# Minibinder substitutions against a cystatin domain from Guillardia theta

The target is a cystatin domain-containing protein from Guillardia theta, and the patch to be covered is chemically mixed. Strand residues F43, A45, V47 and M51 offer a largely nonpolar surface, while Q46 and Q10 add polar groups. The loop at V48, A49 and G50 leads towards L76 and P77, with K74 and H78 bringing charge or polarity nearby. A binder has to bury greasy side chains here without leaving polar groups poorly matched. Every structure and every binding effect described on this page is computed, not measured.

Target sequence: MMTGGAGAEQNVTAEEKSIVEKVWPEVLKQRQKEYVSYEPKTFKAQVVAGMNYFVKVMAKTASGEECFVLKIYKPLPHMGSDLQLSGIKESSASDAIEHF

The starting binder is a 71-residue helical minibinder. In its model, helix 1 places L8 on V47 and V48, I11 on A49 and L76, and A15 and Y18 near P77, with Y18 also reaching H78. Helix 2 sets M26 against G50, M51 and L76, E29 against A45 and M51, and Q33 near V47. E22 forms a salt bridge with K74.

Starting binder sequence: MTEEQRELLDIVLGAILYDPKEGLIMLREYMQQNGFSARQISRILRSFKDNGMSAEEIARVAKRIVEKHLQ

Each variant is compared with the incumbent, the best design so far by predicted binding. A variant that improves on it takes its place.

## L8→Y + Y18→Q + E29→Y + Q33→M

Two substitutions fall on helix 1 and two on helix 2, and together they are predicted to be deleterious. The starting design remains the incumbent. Before the change, L8 touches V47 and V48, Y18 lies against P77 and H78, E29 meets A45 and M51, and Q33 hydrogen-bonds to the backbone of V47. The model gives no dependable placement for any of the four replacements, so their new contacts cannot be read. Q33→M does remove a side chain able to hydrogen-bond in that way, which may contribute, but the four effects cannot be separated.

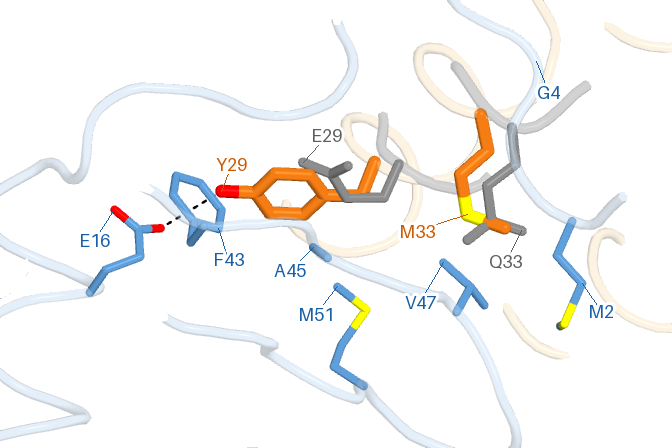
Close-up of Q33→M and E29→Y near target residues F43, A45, V47 and M51, with the old side chains gray, the new ones orange and the target blue. Dashes in these pictures mark polar contacts in a single prediction; the text goes by what most predictions agree on, which may be fewer bonds.

## E29→A

This variant changes one residue in the middle of helix 2, and its predicted binding is greatly improved. It becomes the incumbent. E29 sits against the target's A45 and M51; A29 is much smaller and keeps only the contact with M51. The gain therefore comes with less contact, not more. A likely reason is that a negative charge is poorly matched to these nonpolar neighbors, so removing it outweighs the lost surface.

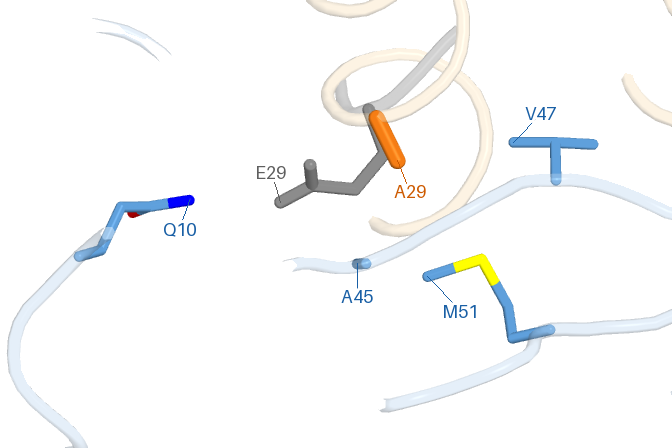
Close-up of E29→A near target residues A45, V47 and M51.

## Q33→N

One turn further along helix 2, this substitution shortens a side chain by one carbon while keeping its amide. Predicted binding is improved, and N33 is carried forward. In the incumbent, Q33 hydrogen-bonds to the backbone of V47 and also rests against that residue. N33 hydrogen-bonds to the backbone of both A45 and V47. The shorter amide probably suits this strand better, gaining a polar partner for the little contact it gives up.

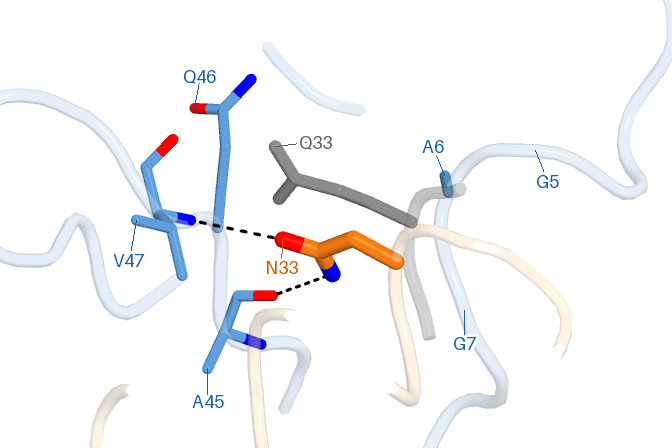
Close-up of Q33→N near target residues A45, Q46 and V47.

## L8→M + A15→N + D19→P + Q32→I

Spread over helix 1, the loop after it and helix 2, these four substitutions make predicted binding much worse. The incumbent stays. It has L8 on V47 and V48, A15 and D19 both against P77, and Q32 hydrogen-bonded to the target's Q10. None of the new side chains is placed reliably, so the model does not show which contacts survive. Isoleucine certainly cannot replace the side-chain hydrogen bond of Q32, but nothing here shows how much of the loss belongs to that change.

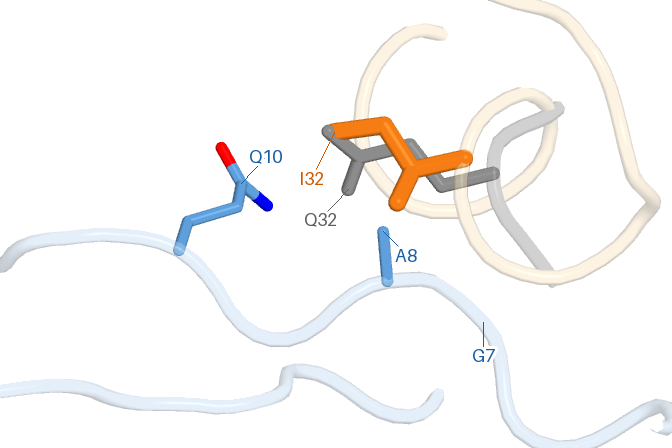
Close-up of Q32→I near target residues G7, A8 and Q10.

## A15→V + Y18→E + A29→F + Q32→I

Here two helix 1 positions and two helix 2 positions change together, and predicted binding is improved. All four substitutions enter the incumbent. V15 keeps the contact with P77. E18 gives up P77 but hydrogen-bonds to H78, which Y18 only touched. F29 spreads over Q10, F43, A45 and M51, where A29 reached M51 alone. I32 loses the hydrogen bond to Q10 and makes only slight contact with A6, G7 and Q10, while the binder's R28 now hydrogen-bonds to Q10. The broad nonpolar contact of F29 is a plausible contributor, though this variant cannot assign credit among the four.

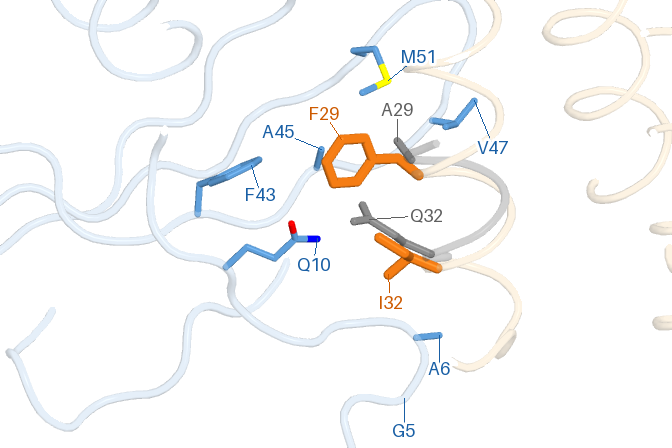
Close-up of A29→F and Q32→I near target residues Q10, F43, A45 and M51.

## M26→K

M26 lies on helix 2, facing the target. Replacing it with lysine is predicted to be strongly deleterious, so methionine is kept. In the incumbent, M26 fills a space beside G50, M51 and L76. The model does not settle on a position for K26, leaving its contacts unknown. The likely problem is a positive charge brought to a largely nonpolar pocket.

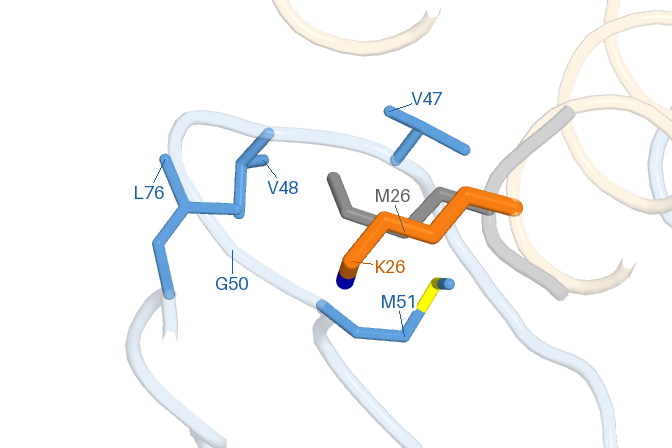
Close-up of M26→K near target residues G50, M51 and L76.

## N34→W

Near the end of helix 2, a small polar residue gives way to the largest aromatic one. Predicted binding is greatly reduced, and the incumbent is unchanged. N34 has no steady contact with the target, so no known interaction is being removed, and the placement of W34 is too uncertain to interpret. The contacts do not explain the result; the sheer bulk of tryptophan may be hard to accommodate.

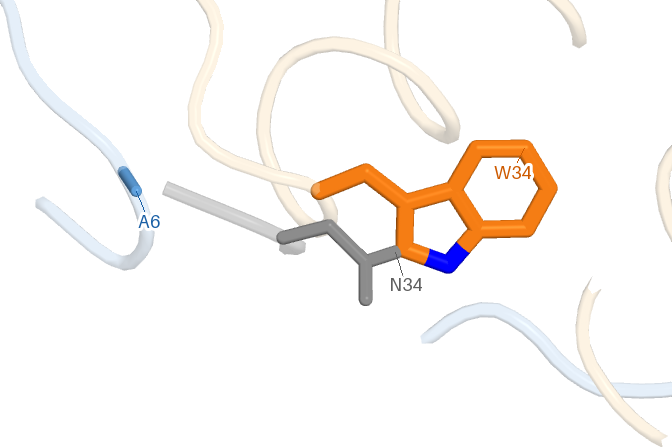
Close-up of N34→W near target residue A6.

## V15→T

For this helix 1 substitution, predicted binding is essentially unchanged, and V15 stays in the incumbent. Valine and threonine both rest against the target's P77. They are close in size, which probably explains why exchanging a methyl group for a hydroxyl matters so little here.

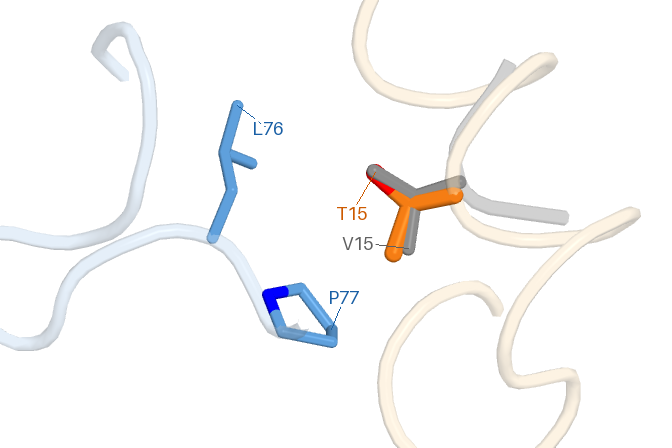
Close-up of V15→T near target residues L76 and P77.

## I11→D

A buried-type side chain on helix 1 is replaced by a short, charged one, and predicted binding is reduced. I11 remains. It covers A49 and L76, whereas D11 touches only L76. Elsewhere, E18 loses its contact and hydrogen bond with H78, and D19 comes away from P77; a new contact between the binder's Y30 and V47 does not compensate. The charge of aspartate is probably a poor match for the nonpolar pair that isoleucine covers.

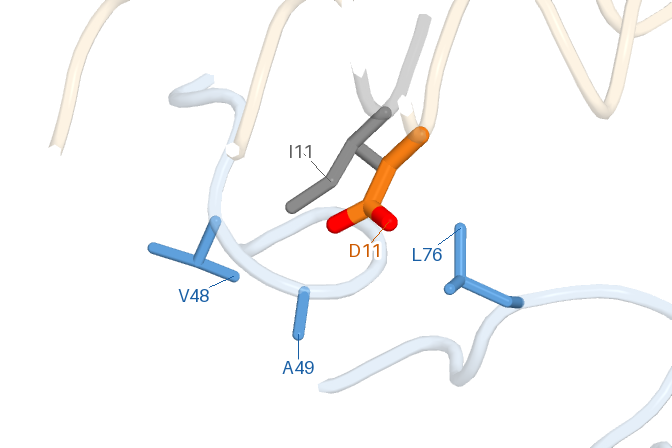
Close-up of I11→D near target residues V48, A49 and L76.

## R28→P

This substitution puts proline within helix 2 and is predicted to be highly deleterious. The incumbent keeps R28, whose hydrogen bond to the target's Q10 proline's side chain cannot make. P28 has no trustworthy modelled position, so the rest of the interface cannot be compared. Proline commonly disrupts helices, and that may cost more here than the single lost hydrogen bond.

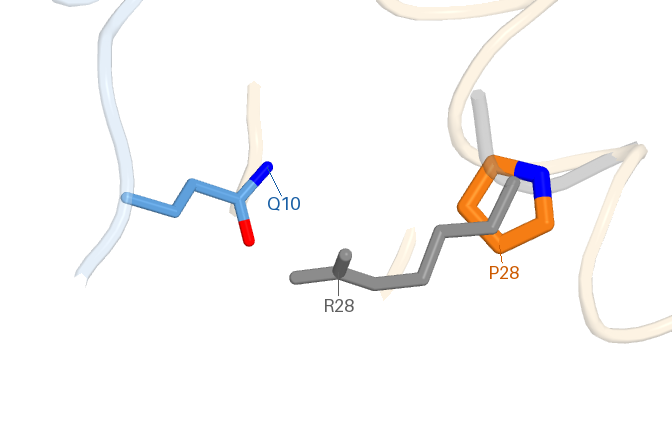
Close-up of R28→P near target residue Q10, with the variant laid onto the earlier design's pose.

## L8→F + F29→Q + N34→D + G35→S

One helix 1 substitution joins three at helix 2 and the loop that follows, and predicted binding drops sharply. The incumbent stands. F8 still covers V47 and V48, as L8 does. Q29 keeps A45 and M51 and hydrogen-bonds to Q10, but loses F43. D34 has no steady target contact, like N34, and S35 only grazes A6. Beyond the changed residues, R28 loses its hydrogen bond to Q10 and N33 loses the one to the backbone of V47, while V12 gains contact with V47 and E22 comes near the target's like-charged E15. Loss of aromatic surface at position 29 may be part of the cause, but the combination does not isolate it.

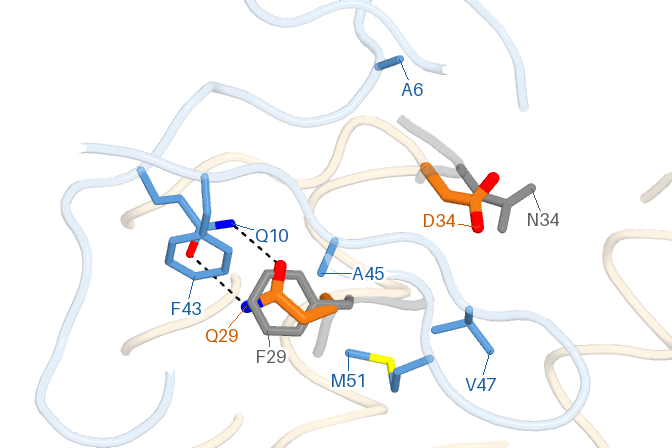
Close-up of F29→Q and N34→D near target residues A6, Q10, F43, A45 and M51.

## K49→E

Reversing a charge on helix 3 is predicted to be neutral, and K49 is retained. Neither lysine nor glutamate has a steady contact with the target. Distance from the interface is the simplest explanation for the lack of effect.

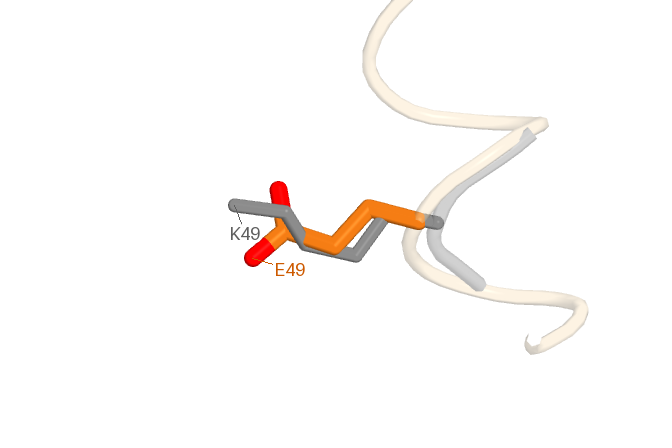
Close-up of K49→E, with no target residue close enough to be drawn.

## F29→Y

This variant adds a single hydroxyl to the aromatic ring on helix 2. Predicted binding is reduced, so phenylalanine stays. Y29 still lies against F43, A45 and M51 but no longer touches Q10, and R28 loses its hydrogen bond to that same residue. The added polar group is probably less welcome than plain aromatic surface at this position.

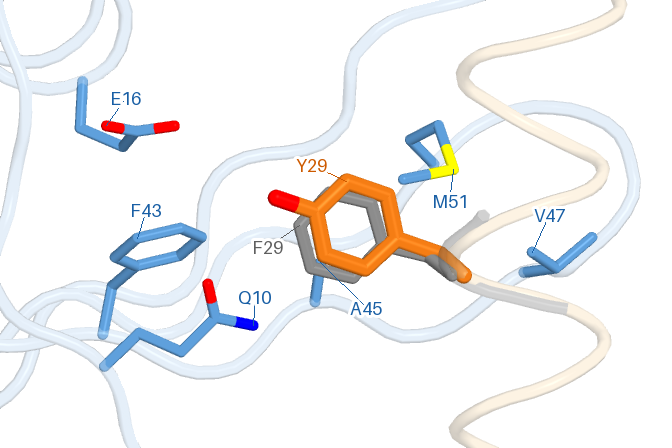
Close-up of F29→Y near target residues Q10, F43, A45 and M51.

## D10→E + I11→E + I32→Q + M53→L

Two helix 1 substitutions, one on helix 2 and one in a loop together make predicted binding far worse. The incumbent is kept. E11 has only a slight contact with L76, where I11 covers both A49 and L76. Q32 does regain a hydrogen bond to Q10, yet L8 loses V47 and E18 loses H78; Y30 gains V47. Positions 10 and 53 have no steady target contact before or after. Charge at position 11 is a reasonable suspect, although the variant does not test it alone.

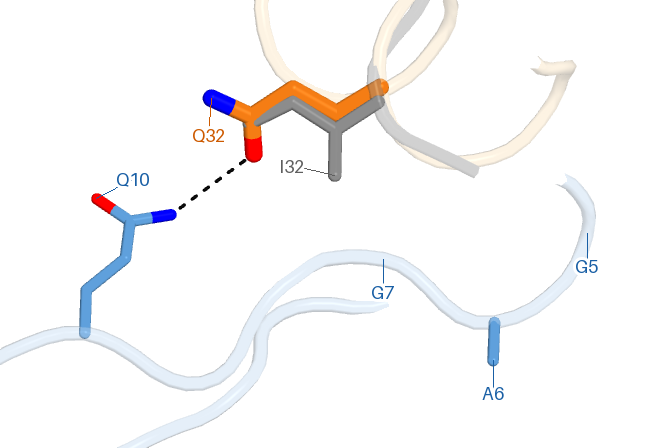
Close-up of I32→Q near target residues A6, G7 and Q10.

## L70→M

At helix 4, one nonpolar side chain replaces another, with no meaningful change in predicted binding. L70 stays. Neither residue has a steady contact with the target, which fits the neutral result.

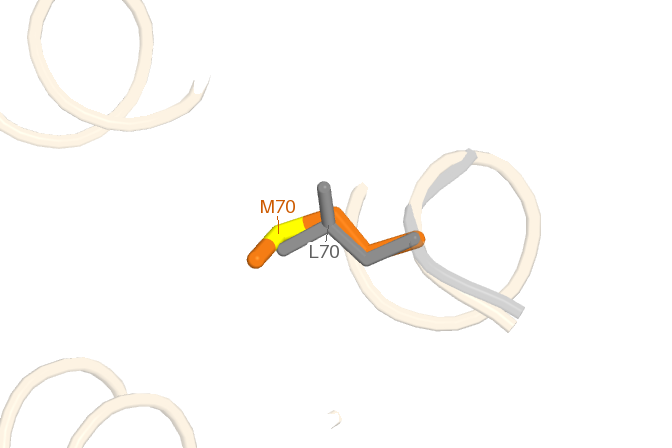
Close-up of L70→M, with no target residue close enough to be drawn.

## N33→D

Asparagine and aspartate are nearly the same size, but this helix 2 substitution trades a neutral amide for a negative charge. It is predicted to be deleterious, and N33 is kept. The hydrogen bonds from N33 to the backbone of A45 and V47 disappear, leaving D33 with marginal contact to A45, Q46 and V47. R28 also loses its hydrogen bond to Q10. The amide, rather than size alone, appears to matter.

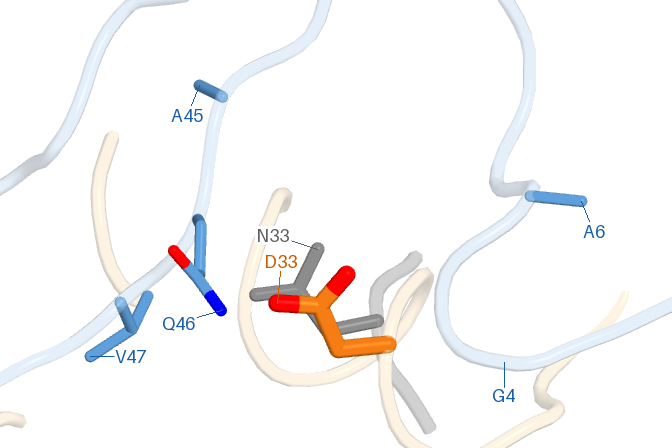
Close-up of N33→D near target residues A45, Q46 and V47.

## The best design

The best design carries A15→V, Y18→E, E29→F, Q32→I and Q33→N relative to the start, and its predicted binding is far better.

Best binder sequence: MTEEQRELLDIVLGVILEDPKEGLIMLRFYMINNGFSARQISRILRSFKDNGMSAEEIARVAKRIVEKHLQ

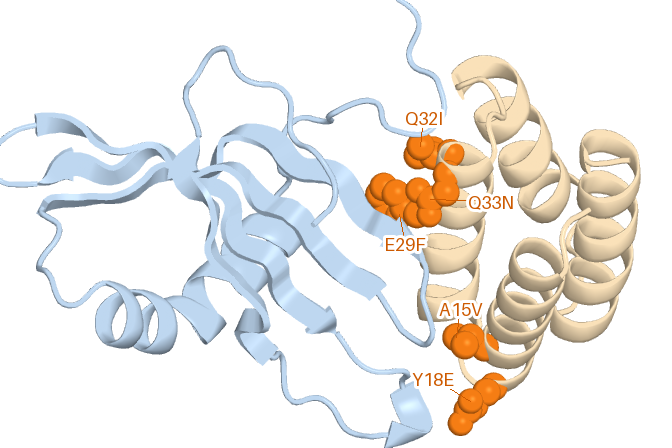
The whole complex, with the target pale blue, the binder pale orange and the side chains that differ from the start shown as orange spheres.

## What this target wants from a binder

The predictions favor a nonpolar core on two helices. M26 belongs against G50, M51 and L76, where lysine is strongly disfavored. I11 covers A49 and L76, and aspartate there is unfavorable. L8 covers V47 and V48, but its replacements were only modelled alongside other changes, so its own needs remain uncertain.

Position 29 faces F43, A45 and M51 and favors an uncharged side chain: alanine is predicted to beat glutamate, and phenylalanine to beat tyrosine. Phenylalanine's advantage over alanine is less certain, because it arrived with three other substitutions.

Polar groups help where they have a partner. Position 33 favors asparagine, which hydrogen-bonds to the backbone of A45 and V47; glutamine and aspartate are both predicted to be weaker. R28 can hydrogen-bond to Q10, and proline should be avoided there. E22 pairs with K74 and E18 with H78, though neither was tested alone.

At position 15, valine and threonine serve P77 about equally. Isoleucine or glutamine at position 32 remains unresolved. Tryptophan at position 34 is best avoided even though the contacts do not say why, while the single changes tried at positions 49 and 70, away from the target, make little predicted difference.